The target is the Lj965 prophage protein from Leuconostoc, possibly just one domain of it, and the binder is a nanobody.

Target sequence: MSNQQLFTQLKQLAKLVEGNSVTVPAFSKESRTLLKDKATRNSKFDLIINKKGHRNKDIFSLVIMSSNYPDKIMMRLDYSGSSHKGVETPHVHIFDEQHDFGSKAISLQNLSSIMINQYMDALTWFLKENSVDMSGVQIQETIV

Starting nanobody: EVQLVESGGGLVQAGGSLRLSCVASGIIVEDNIMAWYRQPPGNERDWVATIFGLSTFYADSVKGRFTVSRDNAKNTLYLQMNSLEPEDTATYYCWDALNNIWGQGTLVTVSS

Computed backbone of the complex, before any changes:
């Protein structure tokens, strides 16, 4: 199986949220949520939400990682922060072969069929794009 | 221009420790997804550890023995390797995932 075929299969696997909750962390913090393959429970994924600031700016970043993918990282979304090679945030890095294993950024609005006006829109897009089953799942924002 | 320069490799006896460094220029290590890989002699490059934000991830073969970290003021990635085994003998590379850039590597030899 090619690396590209494996990436596509892992991205399309329906994933369940362990604990039925996704926590958006407090300012300057990070959260890690475990996801599992809905059908077999054999594949594990980590969803990481990071709000660590850089150069007087808050950064909101999302990463999904897979224990079954050789490079581990599948996708990163930067909602805010610096442009990457001329592509302004919000933008996405896709770590498959077609996107040179994450070195190319793509504007999020070019990928999303809905308008992205706030970070929660980007989070919702990211979860859906990676086949996360949100039935019965609460998104909890940490205040203070 | 992005450059990654590994150092700290050498010869060490089994059970010993080494700390590898990867000094970066042209990127900010703190903002990137950074990783260590190793290539044993005559074999393919294997993943060792990844650091992103406050999270660290390790291959099962090194978990509990190796620690990835960074010093943001020095823009430097580290790999602390403890309880080294002959099977850890390899050339170790740092990797900047967002730019797909590799360092030139540093050789670690663990003698029995």
């Amino acid at each position: 199986m090619s690396n590209q075929q494996l990436f596509t299969q892992l991205k399309q696997l329906a994933k369940l949220v362990e604990g039925n909750s996704v926590t958006v962390p407090a300012f300057s913090k990070e959260s890690r949520t475990l996801l599992k393959d809905k059908a077999t429970r054999n594949s594990k994924f980590d969803l990481i939400i990071n709000k660590k600031g850089h150069r007087n700016k808050d950064i909101f970043s999302l990463v999904i990682m897979s224990s079954n993918y050789p490079d581990k990282i599948m996708m990163r979304l930067d909602y805010s922060g610096s442009s990457h090679k001329g592509v302004e945030t919000p933008h996405v890095h896709i770590f498959d072969e077609q996107h040179d294993f994450g070195s190319k950024a793509i504007s999020l609005q070019n990928l999303s069929s809905i308008m992205i006006n706030q970070y929660m829109d980007a989070l919702t897009w990211f979860l859906k794009e990676n086949s996360v089953d949100m039935s019965g799942v609460q998104i909890q924002e940490t205040i203070v | 221009e992005v450059q990654l320069v590994e150092s700290g490799g050498g010869l060490v006896q089994a059970g010993g420790s080494l700390r590898l460094s990867c000094v970066a220029s042209g990127i900010i290590v703190e903002d990137n997804i950074m990783a260590w890989y190793r290539q044993p002699p005559g074999n393919e490059r294997d993943w060792v550890a990844t650091i992103f934000g406050l999270s660290t991830f390790y291959a099962d073969s090194v978990k509990g023995r190796f620690t990835v970290s960074r010093d943001n003021a020095k823009n430097t990635l580290y790999l602390q390797m403890n309880s080294l085994e002959p099977e850890d003998t390899a050339t170790y590379y740092c990797w900047d995932a967002l730019n797909n850039i590799w360092g030139q590597g540093t050789l670690v030899t663990v003698s029995s």

The site is a set of strands and their neighbouring loops. The target's strands offer hydrophobic I48, V63 and M65 among polar and charged residues such as E30, R32, N50 and R76, while its loops add K52, D71, I73, H84 and F95, among others. Numbering runs sequentially along each chain and follows no antibody scheme.

Nothing here is measured in a lab: every structure is predicted, and every outcome is judged from the computed interface. Each variant is made from, and compared with, the best design so far, called the reference.

## Variant 1: D31N

What happens when the binder's D31, in CDR1, becomes asparagine?

Result: The modelled interface deteriorates sharply. D31 has a backbone hydrogen bond with the target's R76, but with N31 the nanobody cannot be placed with confidence. Asparagine is close in size and should allow the same bond, so the contacts do not explain the loss. D31 stays.

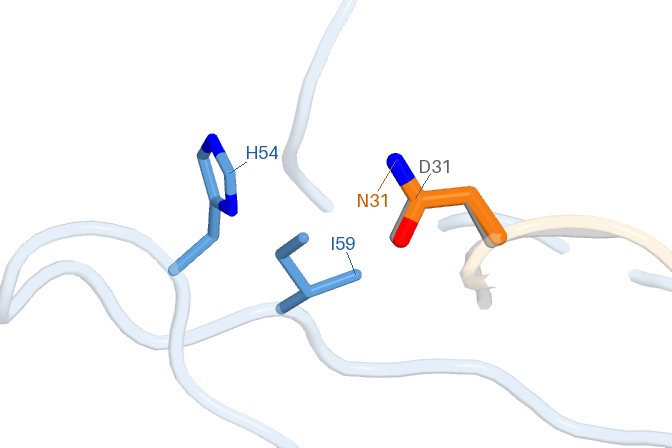
D31N beside the target's H54 and I59, with the old side chain gray, the new one orange and target residues blue. Here and below, any dashes link polar atoms that lie close in one sampled model; a bond that most other predictions lack is treated as absent in the text.

## Variant 2: L54E and L98D

How does the binder fare with two leucines made acidic, by L54E in CDR2 and L98D in CDR3?

Result: It is a far better predicted binder and becomes the reference. E54 keeps the leucine's packing and backbone hydrogen bond with the target's E30. L98 rests against the target's R76 and H93, whereas D98 forms a salt bridge with R76. The binder's I33 also gains contact with the target's V63. Pairing the arginine with an opposite charge is a plausible source of the gain, but neither mutation is tested alone.

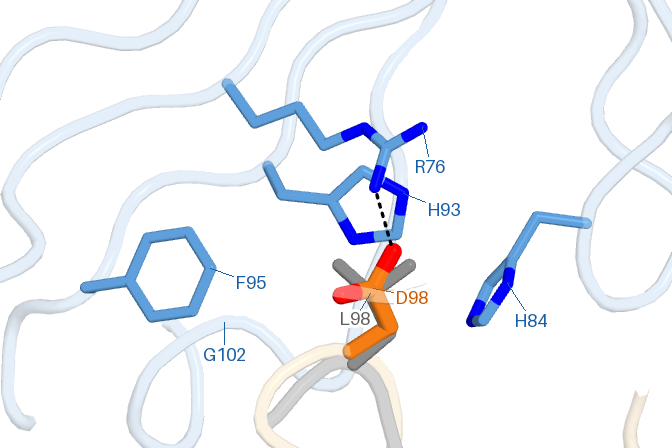
L98D among the target's R76, H84, H93 and F95.

## Variant 3: F52Y and D98Y

What do tyrosines do at two binder positions, F52Y in CDR2 and D98Y in CDR3?

Result: The modelled interface deteriorates greatly, and neither is kept. F52 lies against the target's I48, N50, V63 and R76, of which Y52 retains only I48 and V63. Y98 packs against R76 but cannot form the salt bridge, and the binder's I33 loses touch with that arginine. Either mutation, or both, could be responsible.

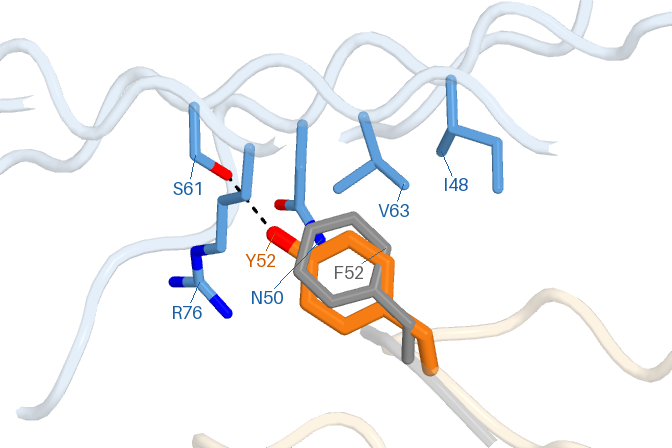
F52Y with the target's I48, N50, S61, V63 and R76.

## Variant 4: E54R

What follows from reversing the charge at the binder's position 54, in CDR2?

Result: E54R is a much poorer predicted binder. E54 packs against the target's E30 and shares a backbone hydrogen bond with it, while the arginine variant has no reliable placement. One might expect arginine to suit a neighbouring glutamate, but its length, or its charge near the target's K52, may count for more. E54 remains.

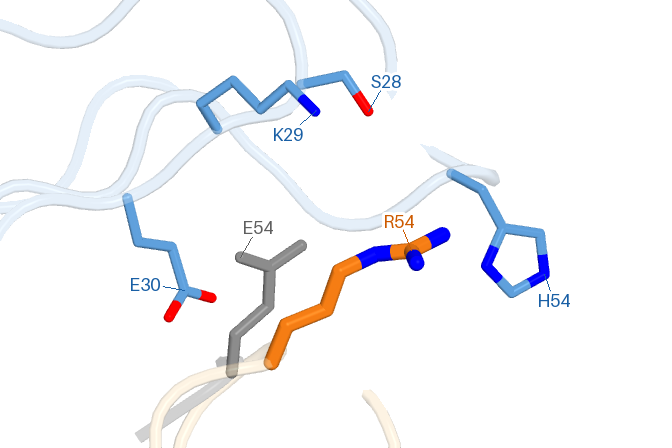
E54R near the target's S28, K29, E30 and H54.

## Variant 5: N99D

How does the interface respond when the binder's N99, in CDR3, becomes aspartate?

Result: The modelled interface improves, and N99D joins the reference. N99 only grazes the target's H84, K85 and S103, whereas D99 makes a hydrogen bond to H84. A carboxylate is a strong acceptor, and the nearby lysine may also favor its negative charge.

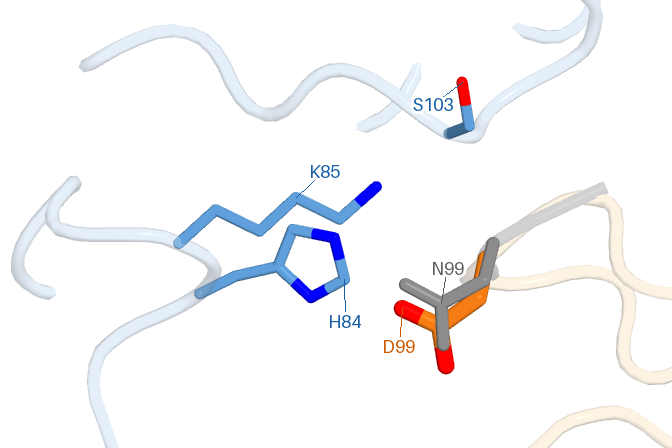
N99D with the target's H84, K85 and S103.

## Variant 6: I33T

What is the effect of threonine in place of the binder's I33, in CDR1?

Result: Predicted binding falls steeply, so I33 is retained. The isoleucine nestles against the target's V63, I73 and R76, and with T33 no dependable complex emerges. Threonine is similarly branched but smaller and polar, which probably suits this largely hydrophobic patch poorly.

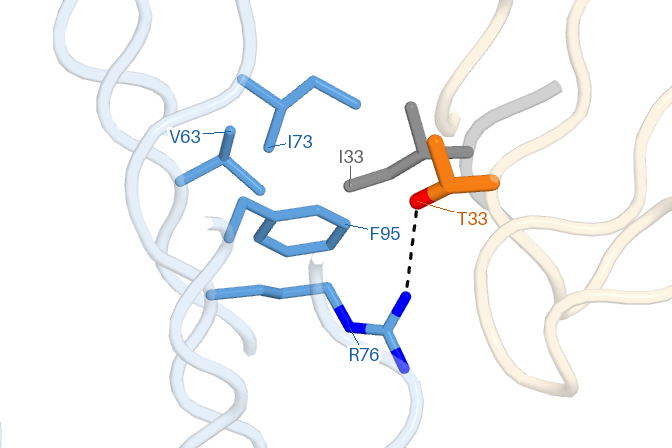
I33T among the target's V63, I73, R76 and F95.

## Variant 7: E30L

What if the binder's own E30, in CDR1, becomes leucine?

Result: The modelled interface deteriorates severely, and the mutation is dropped. This glutamate forms a salt bridge with the target's K52 in the starting design but only brushes it in the reference. With L30, the nanobody's position becomes uncertain. Lost electrostatic attraction may contribute, though so light a contact hardly explains the size of the effect.

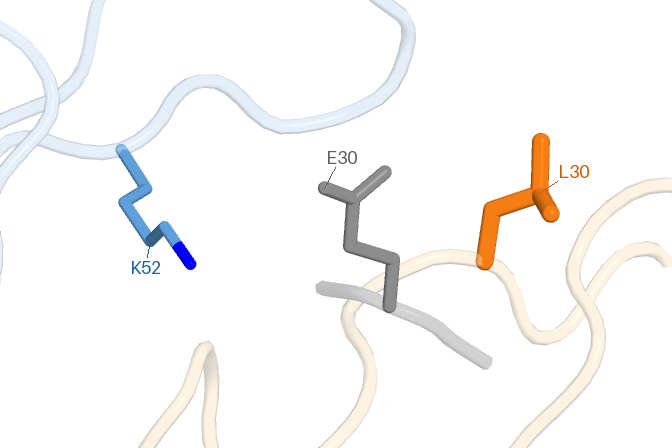
E30L next to the target's K52.

## Variant 8: E30S

How does a small polar residue, serine, fare at the binder's position 30?

Result: E30S is a poorer predicted binder, though the loss is milder than with leucine. The faint contact with the target's K52 disappears, and S30 finds no lasting partner. Together, the two variants suggest that this position prefers a negative charge and tolerates a polar group more readily than a hydrophobic one. E30 stays.

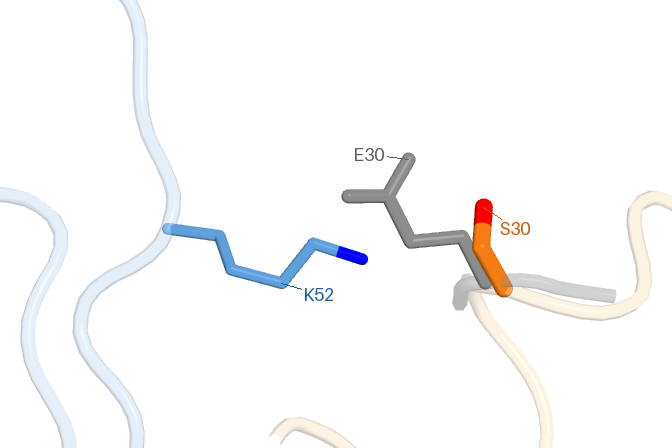
E30S next to the target's K52.

## Variant 9: W95R

What comes of exchanging the binder's W95, in CDR3, for arginine?

Result: This is a better predicted binder, and it becomes the reference. W95 leans on the target's D71 and I73, while R95 forms a salt bridge with D71. The charge pair seems to outweigh both the lost aromatic packing and the loss of a hydrogen bond between the binder's N100 and the target's D100.

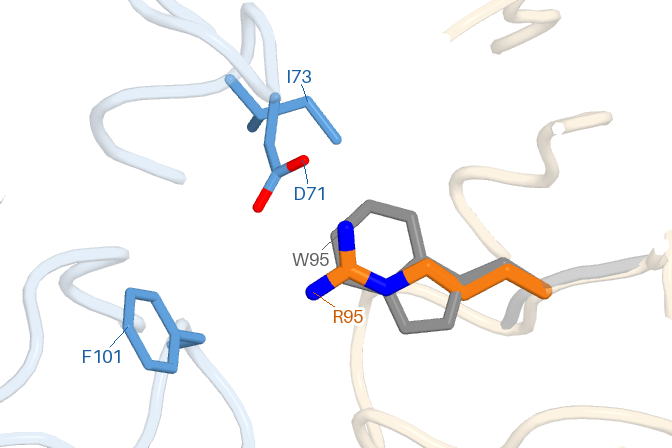
W95R with the target's D71, I73 and F101.

## Variant 10: N100Q

What does it do to lengthen the binder's N100, in CDR3, to glutamine?

Result: The modelled interface deteriorates markedly, and N100 is kept. The asparagine only skims the target's D100, F101 and S103. Q100 packs against F101 and S103 and makes a hydrogen bond to the backbone of F101. These added contacts leave the decline unexplained, a reminder that touching more of the target need not help.

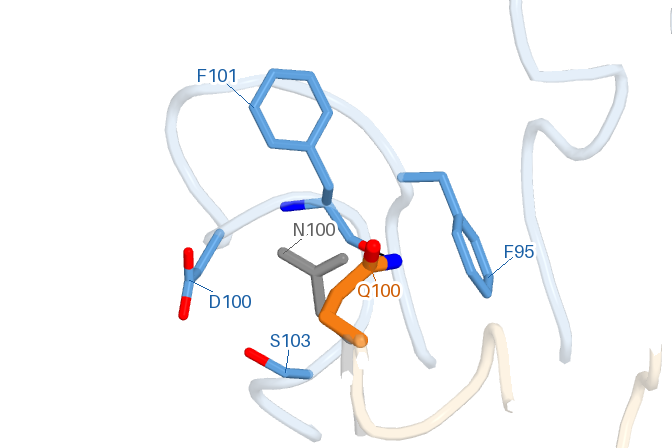
N100Q beside the target's F95, D100, F101 and S103.

## Variant 11: F52Y and R95W

How does the binder do with F52Y in CDR2 and a return to tryptophan, R95W, in CDR3?

Result: It is a much poorer predicted binder, and the reference stands. Y52 touches the same target residues as F52. W95 gives up the salt bridge for packing on the target's D71 and I73, and the binder's N100 regains its hydrogen bond to the target's D100. Undoing the gain of variant 9 probably accounts for part of the drop, while the tyrosine's share is uncertain.

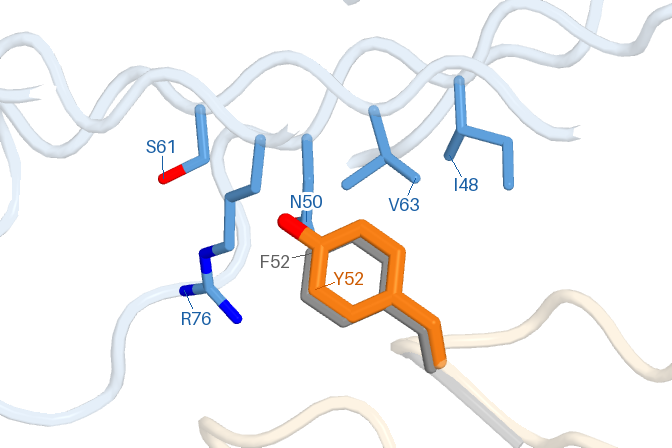
F52Y with the target's I48, N50, S61, V63 and R76.

## Variant 12: F52D

What happens with aspartate in place of the binder's F52, in CDR2?

Result: The modelled interface deteriorates drastically. The phenyl ring covers the target's I48, N50, V63 and R76, and with D52 there is no trustworthy binding arrangement. Although R76 offers an opposite charge, a short carboxylate is probably a poor substitute against isoleucine and valine. F52 stays.

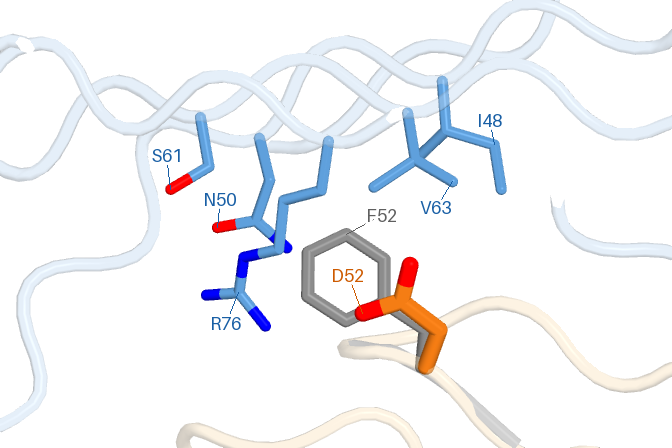
F52D, laid onto the earlier design's pose, with the target's I48, N50, S61, V63 and R76.

## Variant 13: G53R

What does arginine do in place of the binder's G53, in CDR2?

Result: Predicted binding is far weaker, so the glycine remains. G53 makes only glancing contact with the target's E30 and N50. R53 packs on N50 and makes a hydrogen bond to the backbone of the target's K52, but it also brings a positive charge close to R76. Repulsion may be the cost, or the loop may need glycine's flexibility.

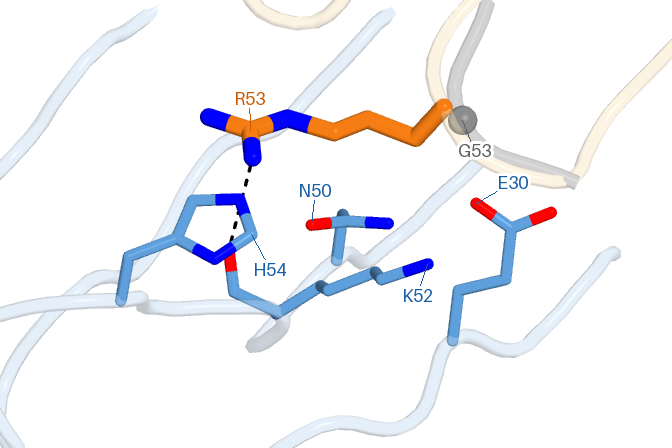
G53R near the target's E30, N50, K52 and H54.

## Variant 14: I33R

How does the design respond when the binder's I33, in CDR1, becomes arginine?

Result: I33R is a far poorer predicted binder and is discarded. Where isoleucine fits against the target's V63, I73 and R76, arginine leaves the nanobody without a credible position. As with threonine, a polar group probably suits this patch badly, and here it may also be repelled by R76.

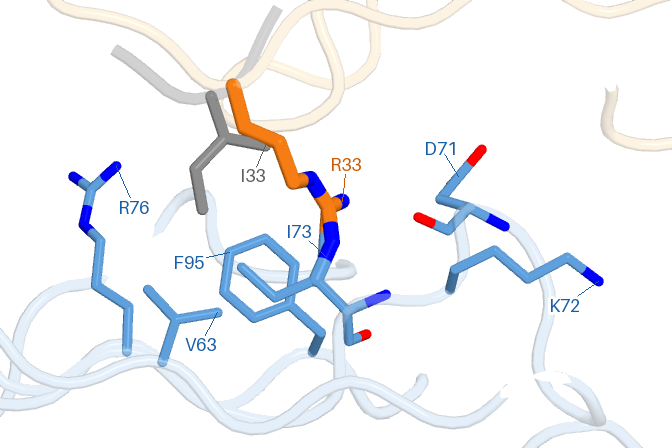
I33R among the target's V63, D71, K72, I73, R76 and F95.

## Variant 15: I33V and F52Y

What is the joint effect of two conservative binder mutations, I33V in CDR1 and F52Y in CDR2?

Result: The modelled interface deteriorates substantially, and neither is adopted. V33 still reaches the target's I73 but no longer V63 or R76. Y52 keeps the ring's contacts and adds a hydrogen bond to the target's N50. Elsewhere, the binder's T50 and D98 stop packing on the target's M65 and R76, respectively, and its T56 loses a backbone hydrogen bond with the target's R32. Every variant containing F52Y fares badly, but each has a second mutation, so the tyrosine cannot be singled out.

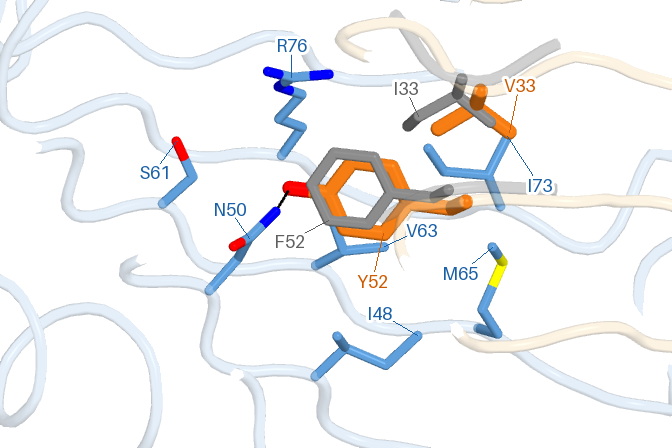
I33V and F52Y with the target's I48, N50, V63, M65, I73 and R76.

## Variant 16: F52L

What if the binder's F52 becomes leucine, hydrophobic but without a ring?

Result: The variant is a much poorer predicted binder, so F52 is retained. L52 still meets the target's I48 and V63 but falls short of N50 and R76, and the binder's T56 loses its backbone hydrogen bond with the target's R32. Hydrophobicity alone appears insufficient, and the ring's breadth probably matters.

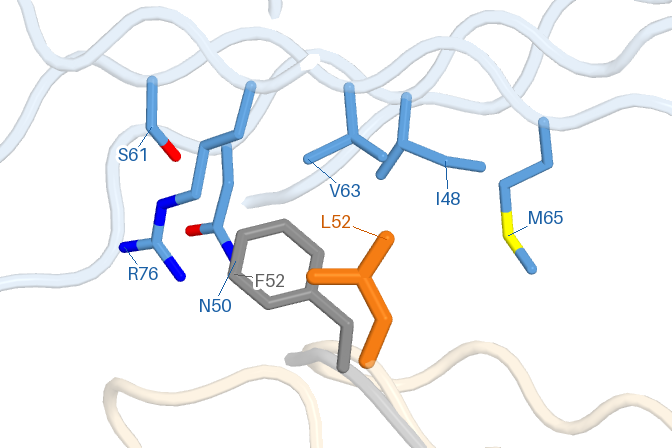
F52L with the target's I48, N50, V63, M65 and R76.

## Variant 17: D31T

How does threonine fare in place of the binder's D31, in CDR1?

Result: The modelled interface is essentially unchanged, and the reference keeps D31. T31 preserves the backbone hydrogen bond with the target's R76 but loses the packing that D31 has against the target's H54. A negative charge therefore seems dispensable here, and the penalty for asparagine remains unexplained.

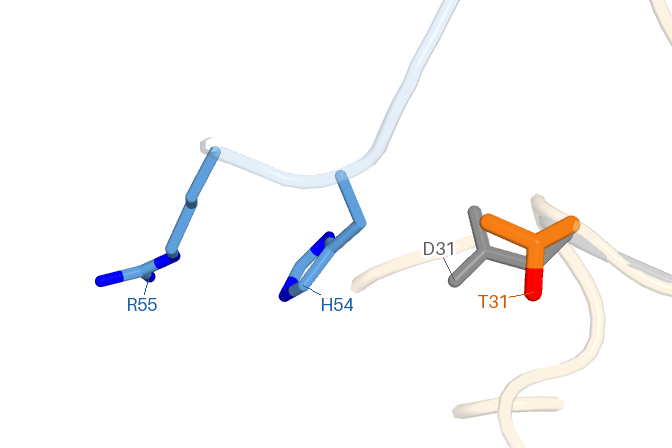
D31T beside the target's H54 and R55.

## What the target wants

The best design is variant 9, carrying L54E, W95R, L98D and N99D. It is a far better predicted binder than the start, with a confidently modelled interface.

Final nanobody: EVQLVESGGGLVQAGGSLRLSCVASGIIVEDNIMAWYRQPPGNERDWVATIFGESTFYADSVKGRFTVSRDNAKNTLYLQMNSLEPEDTATYYCRDADDNIWGQGTLVTVSS

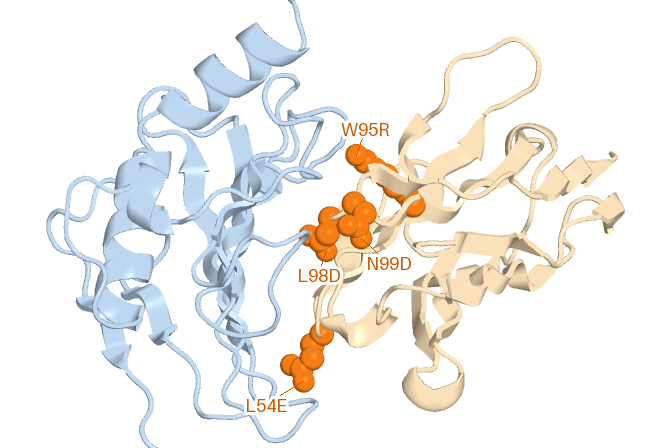
The whole final complex, with the target pale blue, the binder pale orange and the side chains that differ from the start as orange spheres.

The predictions favor a hydrophobic centre: the binder's F52 ring spread over the target's I48, N50, V63 and R76, with the binder's I33 against V63, I73 and R76. Around it they favor polar and charged pairings, with the binder's R95 facing the target's D71, D98 facing R76, and D99 facing H84. In this design the binder's E54 also forms a salt bridge with the target's K52, despite lying near the target's E30, although the separate benefits of E54 and D98 are unknown.

Further support, never varied here, comes from the binder's Y37 and W47 against the target's D71 and K72, from its S55 bonding to the target's E30, and from its T50, T56 and F57 along the strands bearing R32, D46, I48 and M65.

On the binder, the predictions also favor keeping glutamate at 30, glycine at 53 and asparagine at 100, with aspartate or threonine, rather than asparagine, at 31. They argue against smaller or charged replacements at 33 and 52, and against arginine at 53 or 54. Among the positions tried, a positive charge helps only at 95, opposite the target's D71.